Engineer: The target is a carboxypeptidase regulatory-like domain-containing protein from Bacteroidota, possibly just one domain of it. Its sequence is: MMNKYAVIFLVTLLPLFSCKKIEGEGGRSTIVGKVFMSDKSGNNQGEYFIPDYDVFIIYGEENDIYDEDMKTNFDGSFEFKNLREGTYTIYSYSEVSTNPSGLEPVFKTVTIGKKETVDIGTIEVSK

The binder is an antibody Fv, numbered sequentially along each chain, starting as: VH: QVQLQQSGTELVMPGASVKMSCKASGYTFTDAYIHWVKQRPGQGLEWIGSINPGNLDISHNEKFKGKATLTVDESSSTAYMQLSSLTSEDSAVYFCSRTGLLFPAMQYWGQGTSVTVSS VL: DIVLTQSPAILSVSPGERVSFSCRASQNVHQSLHWYQQRTNESPRLIIKYASLKISGIPSRFSGSGSGTDFTLSINSVESEDIADYYCQQSHSDPFTFGGGTKLELK

The two are predicted to dock like this:
């Protein structure tokens, strides 16, 4: 007398068809650019490509917080390597005196293909 | 998930004060700003001010300085706004909202507290 | 204070039409401009941040553009659930300010 306790498992596949974000590391594409500072703060006014400055990347368009960060090189340049194709949002910060955070982001959005290097140009920030 | 739960409807007399609450959950209370926004019919939305529970910094819209007092209680993850010297112009819905330090856009809102100042 | 002027005050469109909302700032706000939807008796809902950045859970038919002083919110095919008031708001300078709103209604 076997099998009085058969258990039927029902597996739904509905969650498996949710949209997945394809952006991120694991590809062969690269985003490059520079950060340019317009410094109007007090005694050290000037305009220059700023070294050692934070740059942030969002994989896609919809996140509330960055996925990776880096600092600019001595010439103000930055590079996010090994990216899959898709849309990316790059930002850095201006300093402002009049809002609660003291910071104001400056965004650039770019769509990249496979195996390419895309130069997004200059992110212009100020203080 | 981030939630902001506001205190209930207030019916108050002119000249009185009212203190409303905004209880936060689903995040670390001291890692974000709490903002307060007034809405009257026909006048749209007005920013009242913000408080950083982490360092207690307060910013006010100058229009509401002396009218609105912003405080927090970290142990209960609750922000408060007190309105003083109430007049009929203070009859409105008052929202709390949360912004992060990185993106000060108001993504999370409480359900609103309705204040009616009776004559 | 930075004044945000929304126009028109009322948009009347048929379902499926493209609609655009205008917001003009009295001073340069860079990209620090956000769009909110508010249905009757509800809290405002963030739909676009920083002029053009999308919000998780917001339908893809919503998009934003602009920088500096001139900003546009677009719905590329209006649906009945989109009936609401729409507000722009700047976070460039204290005090934060809102536009006067645009009411979207169906013909």
């Amino acid at each position: 007398m076997m099998n009085k306790y058969a258990v039927i498992f029902l597996v739904t596949l509905l969650p498996l068809f949710s949209c997945k974000k394809i952006e991120g590391e694991g590809g062969r594409s690269t985003i490059v650019g520079k950060v340019f500072m317009s410094d109007k703060s007090g005694n050290n006014q000037g305009e220059y490509f700023i070294p050692d400055y934070d740059v942030f990347i969002i994989y896609g368009e919809e996140n509330d917080i960055y996925d990776e960060d880096m600092k600019t090189n001595f010439d103000g340049s930055f590079e996010f390597k090994n990216l899959r194709e898709g849309t990316y949002t790059i930002y850095s910060y201006s300093e402002v005196s009049t809002n609660p955070s003291g910071l104001e982001p400056v965004f650039k959005t770019v769509t990249i293909g496979k195996k390419e290097t895309v130069d997004i140009g200059t992110i212009e920030v100020s203080k | 998930q981030v939630q902001l739960q506001q205190s209930g409807t207030e019916l108050v007399m002119p000249g009185a004060s009212v203190k409303m609450s905004c209880k936060a959950s689903g995040y670390t209370f001291t890692d974000a700003y709490i903002h307060w926004v007034k809405q009257r019919p026909g006048q749209g939305l007005e920013w009242i001010g913000s408080i950083n529970p982490g360092n207690l910094d307060i910013s006010h819209n100058e229009k509401f300085k002396g009218k609105a007092t912003l405080t927090v209680d970290e142990s209960s993850s609750t922000a408060y706004m007190q309105l003083s010297s109430l007049t009929s112009e203070d009859s409105a819905v008052y929202f709390c909202s949360r912004t992060g330090l990185l993106f000060p856009a108001m993504q999370y809102w409480g359900q609103g507290t309705s204040v009616t100042v009776s004559s | 204070d930075i004044v945000l002027t929304q126009s028109p005050a009322i948009l009347s469109v048929s379902p499926g039409e493209r609609v655009s909302f205008s917001c003009r700032a009295s001073q340069n706000v860079h990209q620090s401009l956000h769009w909110y939807q508010q249905r009757t008796n509800e809290s405002p809902r963030l739909i676009i941040k920083y002029a053009s950045l999308k919000i998780s859970g917001i339908p893809s038919r919503f998009s934003g553009s602009g920088s500096g002083t001139d900003f546009t919110l677009s719905i590329n095919s209006v649906e009945s659930e989109d009936i609401a008031d729409y507000y722009c708001q700047q976070s460039h300078s204290d005090p934060f300010t809102f536009g006067g709103g645009t009411k979207l209604e169906l013909k």

Where does it sit?

Analyst: On target strands carrying Tyr91, Tyr93 and Leu103 through Phe107, flanked by an acidic loop around Asp64 and a loop from Thr98 to Ser101. All structures and binding effects here are inferred by computation, not observed.

Engineer: The first candidate pairs heavy-chain Leu102→Arg in CDR-H3 with light-chain Ser93→Arg in CDR-L3. The leucine grazes target Tyr93 and Pro105, and the serine grazes target Thr98. Does the pair weaken binding?

Analyst: No, predicted binding looks unaffected. The heavy-chain arginine lies against target Ile65 and Tyr66, and the light-chain one against Thr98. These contacts may only offset the cost of confining long, flexible side chains. The parent sequence, our best so far, stays.

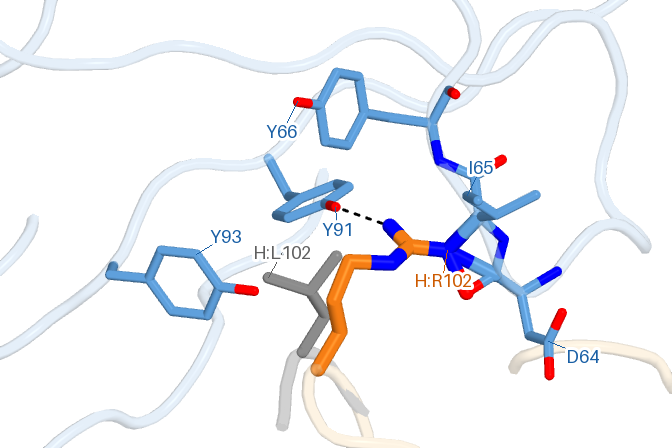
Heavy-chain Leu102→Arg near target Ile65, Tyr66 and Tyr93, with the old side chain gray, the new one orange and target residues blue. Each close-up shows one of several predicted models, with close polar atoms joined by dashes; only those that persist from model to model count as bonds in the text.

Engineer: Light-chain Asp94, in CDR-L3, forms a backbone-to-backbone hydrogen bond with target Thr98 and rests on Pro100. Which direction does binding move with Asp94→Ser?

Analyst: Nowhere; the prediction stays flat, so the parent sequence stands. Serine keeps the backbone bond and loses the proline contact, suggesting that aspartate's side chain contributes little.

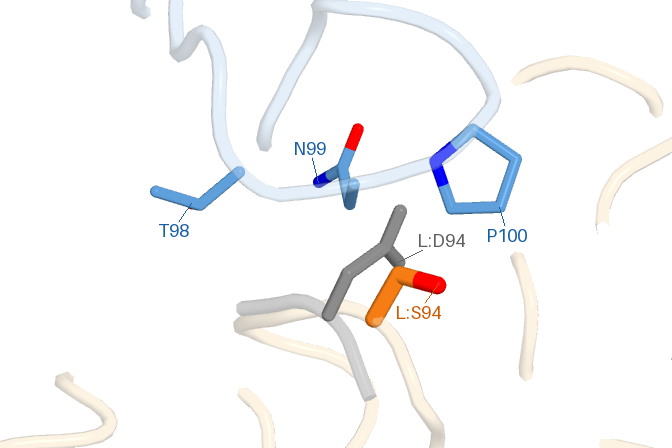
Light-chain Asp94→Ser beside target Thr98, Asn99 and Pro100.

Engineer: Light-chain Ile55, in CDR-L2, has no steady target contact, and light-chain Ser93 only brushes target Thr98. Is complex formation favoured or disfavoured by Ile55→Glu with Ser93→Arg?

Analyst: Neither, as modelled, and both are left behind. The arginine again meets target Thr98, but the glutamate brings negative charge near target Asp64, and light-chain His30 stops packing against target Glu104. Gains and losses may cancel.

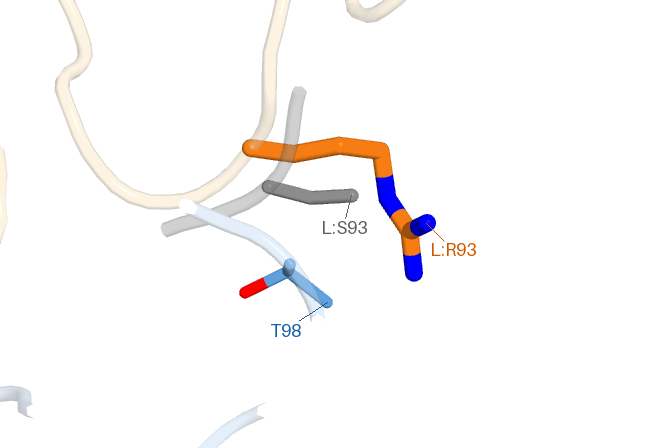
Light-chain Ser93→Arg beside target Thr98.

Engineer: Evaluate heavy-chain Ser50→Thr with light-chain Tyr50→Arg. The CDR-H2 serine makes no lasting contact, while the CDR-L2 tyrosine lies against target Pro105 and Phe107.

Analyst: Predicted affinity decreases sharply, so the parent sequence stays. The candidate has no reliable modelled placement, leaving no new contacts to read. Swapping an aromatic ring for a charge over that hydrophobic patch is a plausible cause, but the threonine could contribute.

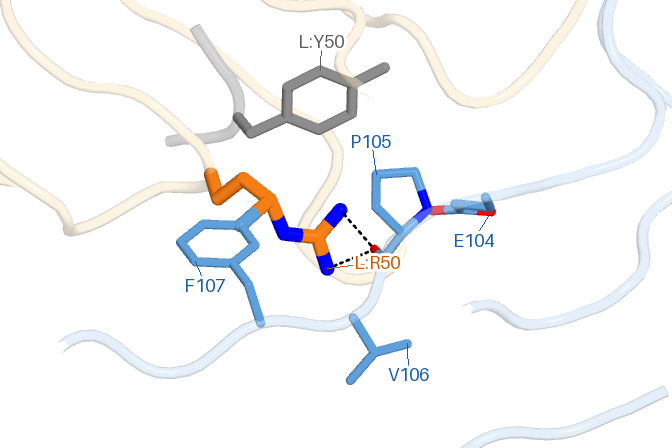
Light-chain Tyr50→Arg with target Glu104, Pro105, Val106 and Phe107.

Engineer: Heavy-chain Tyr33, in CDR-H1, skims target Pro100 and Ser101, and heavy-chain Pro104, in CDR-H3, has no steady partner. Can you tell me whether Tyr33→Trp with Pro104→Leu improves or worsens binding?

Analyst: It improves predicted binding, and this becomes the parent sequence. The tryptophan settles on target Pro100, the leucine reaches target Asn99, and heavy-chain Ser59 also meets Pro100. Larger nonpolar side chains probably enclose this loop better, though their shares can't be separated.

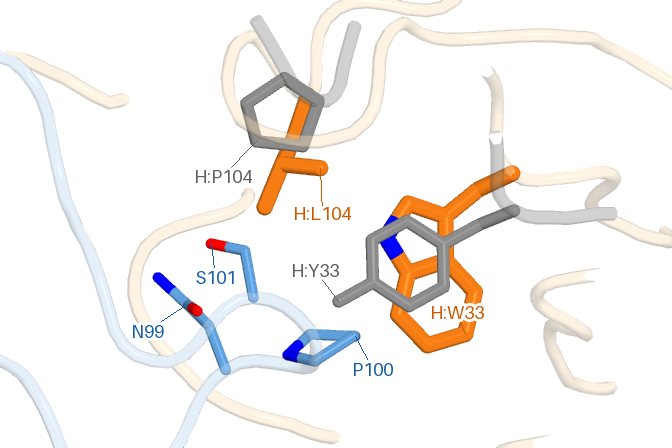
Heavy-chain Tyr33→Trp and Pro104→Leu around target Asn99, Pro100 and Ser101.

Engineer: Light-chain Asp94 now has only its backbone bond to target Thr98. Asp94→Leu: keep or toss, binding-wise?

Analyst: Keep; computed binding improves, so leucine joins the parent sequence. It preserves the bond and covers target Pro100, although heavy-chain Ser59 loses that contact. A proline ring offers nonpolar surface, which likely suits leucine better than aspartate or the small serine.

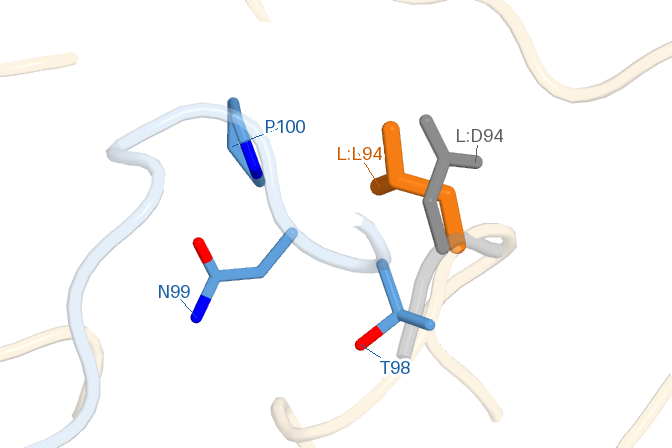
Light-chain Asp94→Leu beside target Thr98, Asn99 and Pro100.

Engineer: Light-chain Gln31, in CDR-L1, hydrogen-bonds to the backbone of target Phe107, and light-chain Leu94 engages target Thr98 and Pro100. Does Gln31→Ser with Leu94→Asp weaken binding?

Analyst: Yes, the predicted loss is large, and both are discarded. Serine seems too short to reach the target, and aspartate keeps only the backbone bond. At target Asp64, a light-chain Lys49 salt bridge disappears while a heavy-chain Gly100 backbone bond appears. The drop exceeds leucine's earlier gain, hinting that the glutamine matters too.

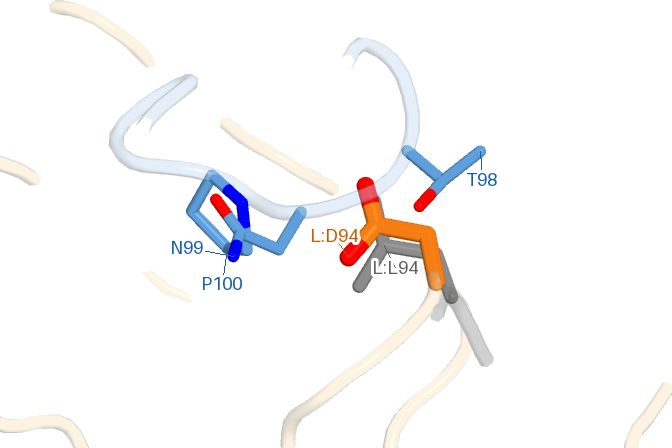
Light-chain Leu94→Asp beside target Thr98, Asn99 and Pro100.

Engineer: Heavy-chain Phe103, in CDR-H3, nestles against target Asp64, Tyr91, Tyr93, Pro105 and Phe107. Which direction does binding move with Phe103→Ser?

Analyst: Steeply downward in the prediction, so phenylalanine stays. Serine holds no steady contact, and neighbouring heavy-chain Leu102 comes away from target Tyr93 and Leu103. Since this replacement comes alone, it points to the ring as an anchor in a largely aromatic pocket.

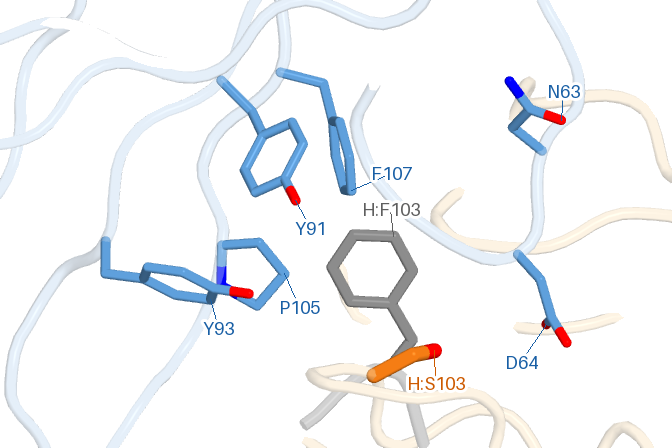
Heavy-chain Phe103→Ser among target Asp64, Tyr91, Tyr93, Pro105 and Phe107.

Engineer: Light-chain Ser32, in CDR-L1, hydrogen-bonds to target Glu104, and light-chain Leu53, in CDR-L2, leans on target Phe107. Is complex formation favoured or disfavoured by Ser32→Arg with Leu53→Tyr?

Analyst: Strongly disfavoured, by the computation, and neither is adopted. The arginine forms a salt bridge with target Glu104 and the tyrosine still meets Phe107, but the binder shifts. Light-chain His30 loses target Glu104, and light-chain Gln31 loses its bond to the target backbone. The added bulk probably disturbs more than the salt bridge repays.

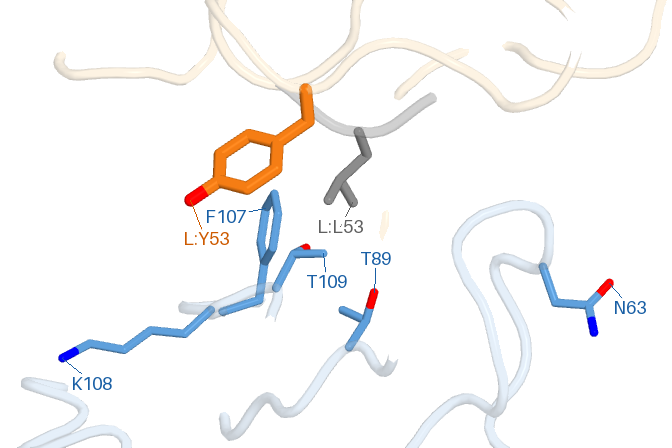
Light-chain Leu53→Tyr near target Thr89, Phe107 and Thr109.

Engineer: Evaluate light-chain His30→Ser with light-chain Leu53→Gln. The CDR-L1 histidine both packs against and hydrogen-bonds to target Glu104, and the leucine touches target Phe107.

Analyst: Expected affinity decreases, leaving the parent sequence in place. Serine only grazes target Glu104 and Val106. Glutamine retains target Phe107 and adds a hydrogen bond to Thr109, while light-chain Gln31 and Ser32 gain some packing. That apparently doesn't make up for losing the histidine, the nonpolar leucine, or both.

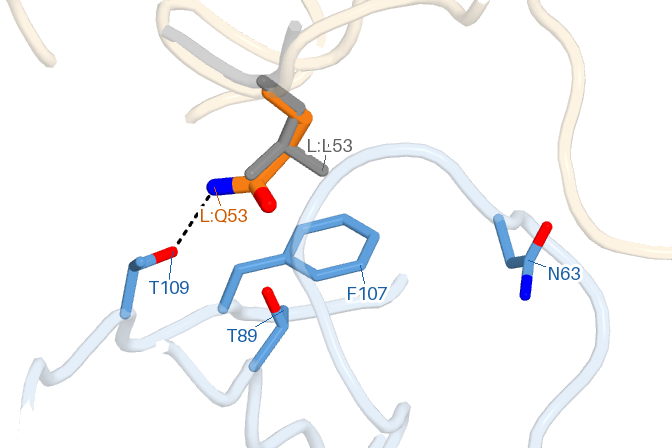
Light-chain Leu53→Gln near target Thr89, Phe107 and Thr109.

Engineer: In CDR-L2, light-chain Leu53 sits on target Phe107 and light-chain Lys54 just reaches target Glu61. Does Leu53→Ser with Lys54→Asn improve or worsen binding?

Analyst: It worsens predicted binding, so neither carries forward. Serine still touches target Phe107, but asparagine finds no stable partner. Heavy-chain Arg98 gains a salt bridge to target Asp64, while light-chain Gln31 loses its bond to the target backbone. Less nonpolar cover and less positive charge by the acidic loop could each play a part.

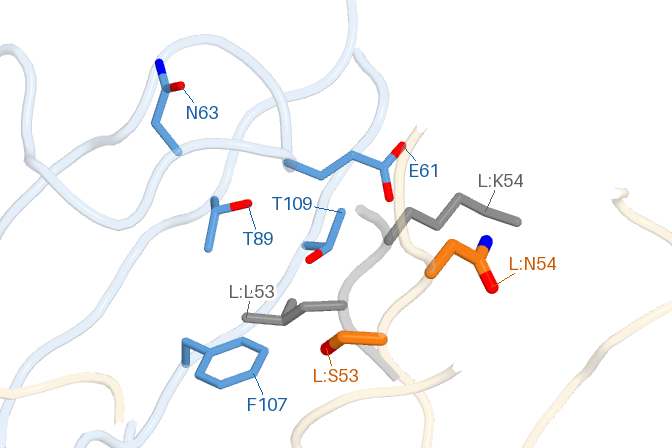
Light-chain Leu53→Ser and Lys54→Asn near target Glu61, Asn63 and Phe107.

Engineer: Heavy-chain Leu102 now rests on target Tyr93 and Leu103, while light-chain Ser93 still grazes target Thr98. Leu102→Arg with Ser93→Arg on this parent sequence: keep or toss?

Analyst: Keep; modelled binding improves, and both enter the parent sequence. The heavy-chain arginine holds target Tyr93 and Leu103, and the light-chain one packs against Thr98, though light-chain His30 loses its hydrogen bond to target Glu104. This pair was neutral earlier, so the intervening replacements may position it better. The contacts don't fully explain the gain.

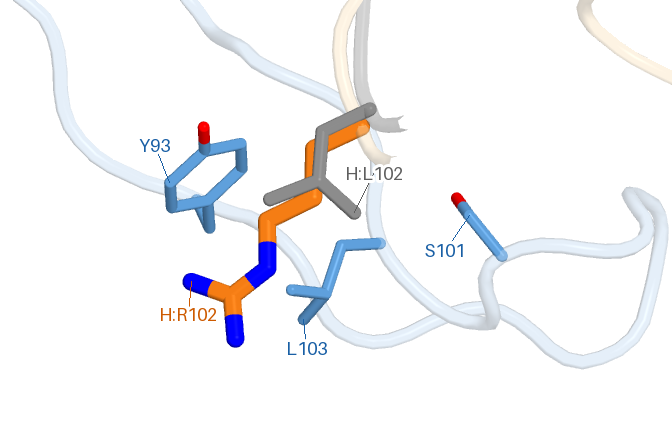
Heavy-chain Leu102→Arg beside target Tyr93, Ser101 and Leu103.

Engineer: Heavy-chain Phe103 occupies the pocket around target Tyr91, Tyr93, Pro105 and Phe107, and light-chain Arg93 lies on target Thr98. Does Phe103→Tyr with Arg93→Ser weaken binding?

Analyst: Yes, greatly, according to the prediction, so both are dropped. Tyrosine hydrogen-bonds to target Tyr91 and keeps Phe107, but loses Asp64, Tyr93 and Pro105. Serine hardly reaches target Thr98, and light-chain His30 regains its bond to target Glu104. The hydroxyl may unseat the ring, although removing the arginine could also cost something.

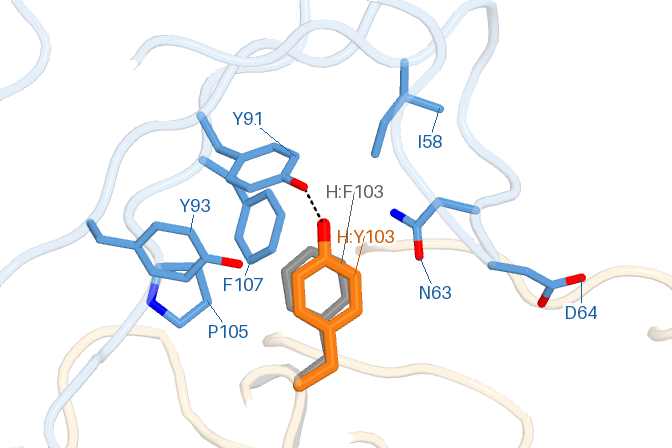
Heavy-chain Phe103→Tyr among target Asp64, Tyr91, Tyr93, Pro105 and Phe107.

Engineer: In CDR-L3, light-chain Ser91 skims target Asn99, and light-chain Leu94 bonds to the target Thr98 backbone and covers Pro100. Which direction does binding move with Ser91→Val and Leu94→Phe?

Analyst: Downward, as computed, and the parent sequence stands. Valine still only skims target Asn99, while phenylalanine keeps leucine's contacts and adds Asn99. At target Glu104, light-chain His92 loses its packing and light-chain His30 recovers its hydrogen bond. Either larger side chain might crowd CDR-L3, but the contacts leave the cause unclear.

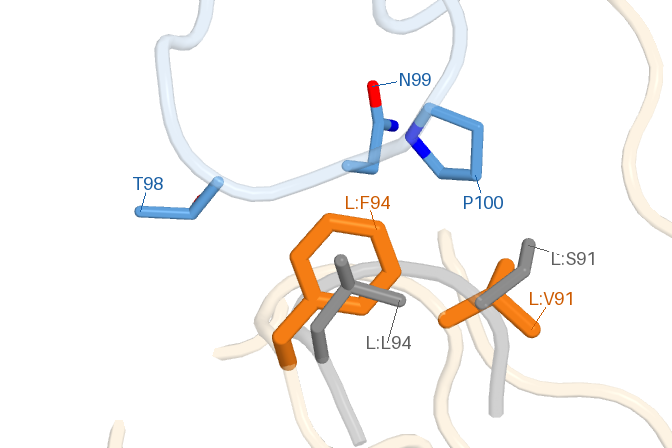
Light-chain Leu94→Phe and Ser91→Val beside target Thr98, Asn99 and Pro100.

Engineer: Which design is best overall?

Analyst: The one carrying heavy-chain Tyr33→Trp, Leu102→Arg and Pro104→Leu with light-chain Ser93→Arg and Asp94→Leu. It is predicted to bind far better than the start, with a confidently modelled interface. Its sequence is: VH: QVQLQQSGTELVMPGASVKMSCKASGYTFTDAWIHWVKQRPGQGLEWIGSINPGNLDISHNEKFKGKATLTVDESSSTAYMQLSSLTSEDSAVYFCSRTGLRFLAMQYWGQGTSVTVSS VL: DIVLTQSPAILSVSPGERVSFSCRASQNVHQSLHWYQQRTNESPRLIIKYASLKISGIPSRFSGSGSGTDFTLSINSVESEDIADYYCQQSHRLPFTFGGGTKLELK

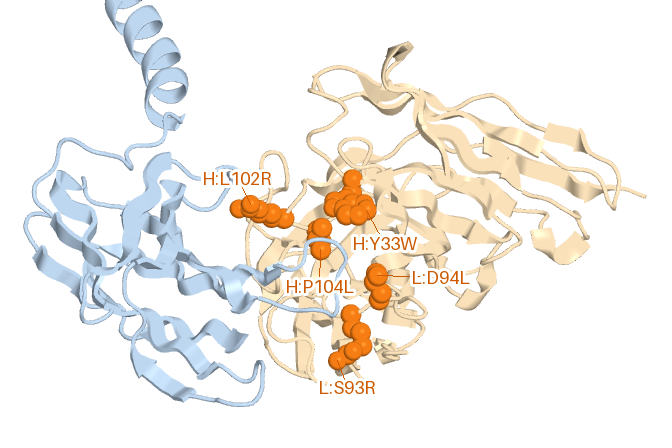
The final complex, with the target pale blue, the binder pale orange and side chains that differ from the start as orange spheres.

Engineer: So what does this target want from a binder?

Analyst: The predictions favour phenylalanine at heavy-chain 103, in the pocket lined by target Tyr91, Tyr93, Pro105 and Phe107, with light-chain Tyr50 and Leu53 also covering Phe107. They favour nonpolar side chains around target Asn99 and Pro100: heavy-chain Trp33 and Leu104 as a pair, and light-chain Leu94. With those present, arginines at heavy-chain 102 and light-chain 93 help together. The preferred design also retains hydrogen bonds from light-chain Gln31 to the target Phe107 backbone, and from light-chain Ser32 and His92 to target Glu104.

They argue against shrinking the anchoring ring. Less firmly, since these replacements come in pairs, they disfavour adding a hydroxyl to it, putting charge at light-chain 50, trimming light-chain 30, 31 or 53, and adding bulk at light-chain 32, 53 or 91 or beyond leucine at 94. A new hydrogen bond or salt bridge is not expected to help when it displaces the existing fit.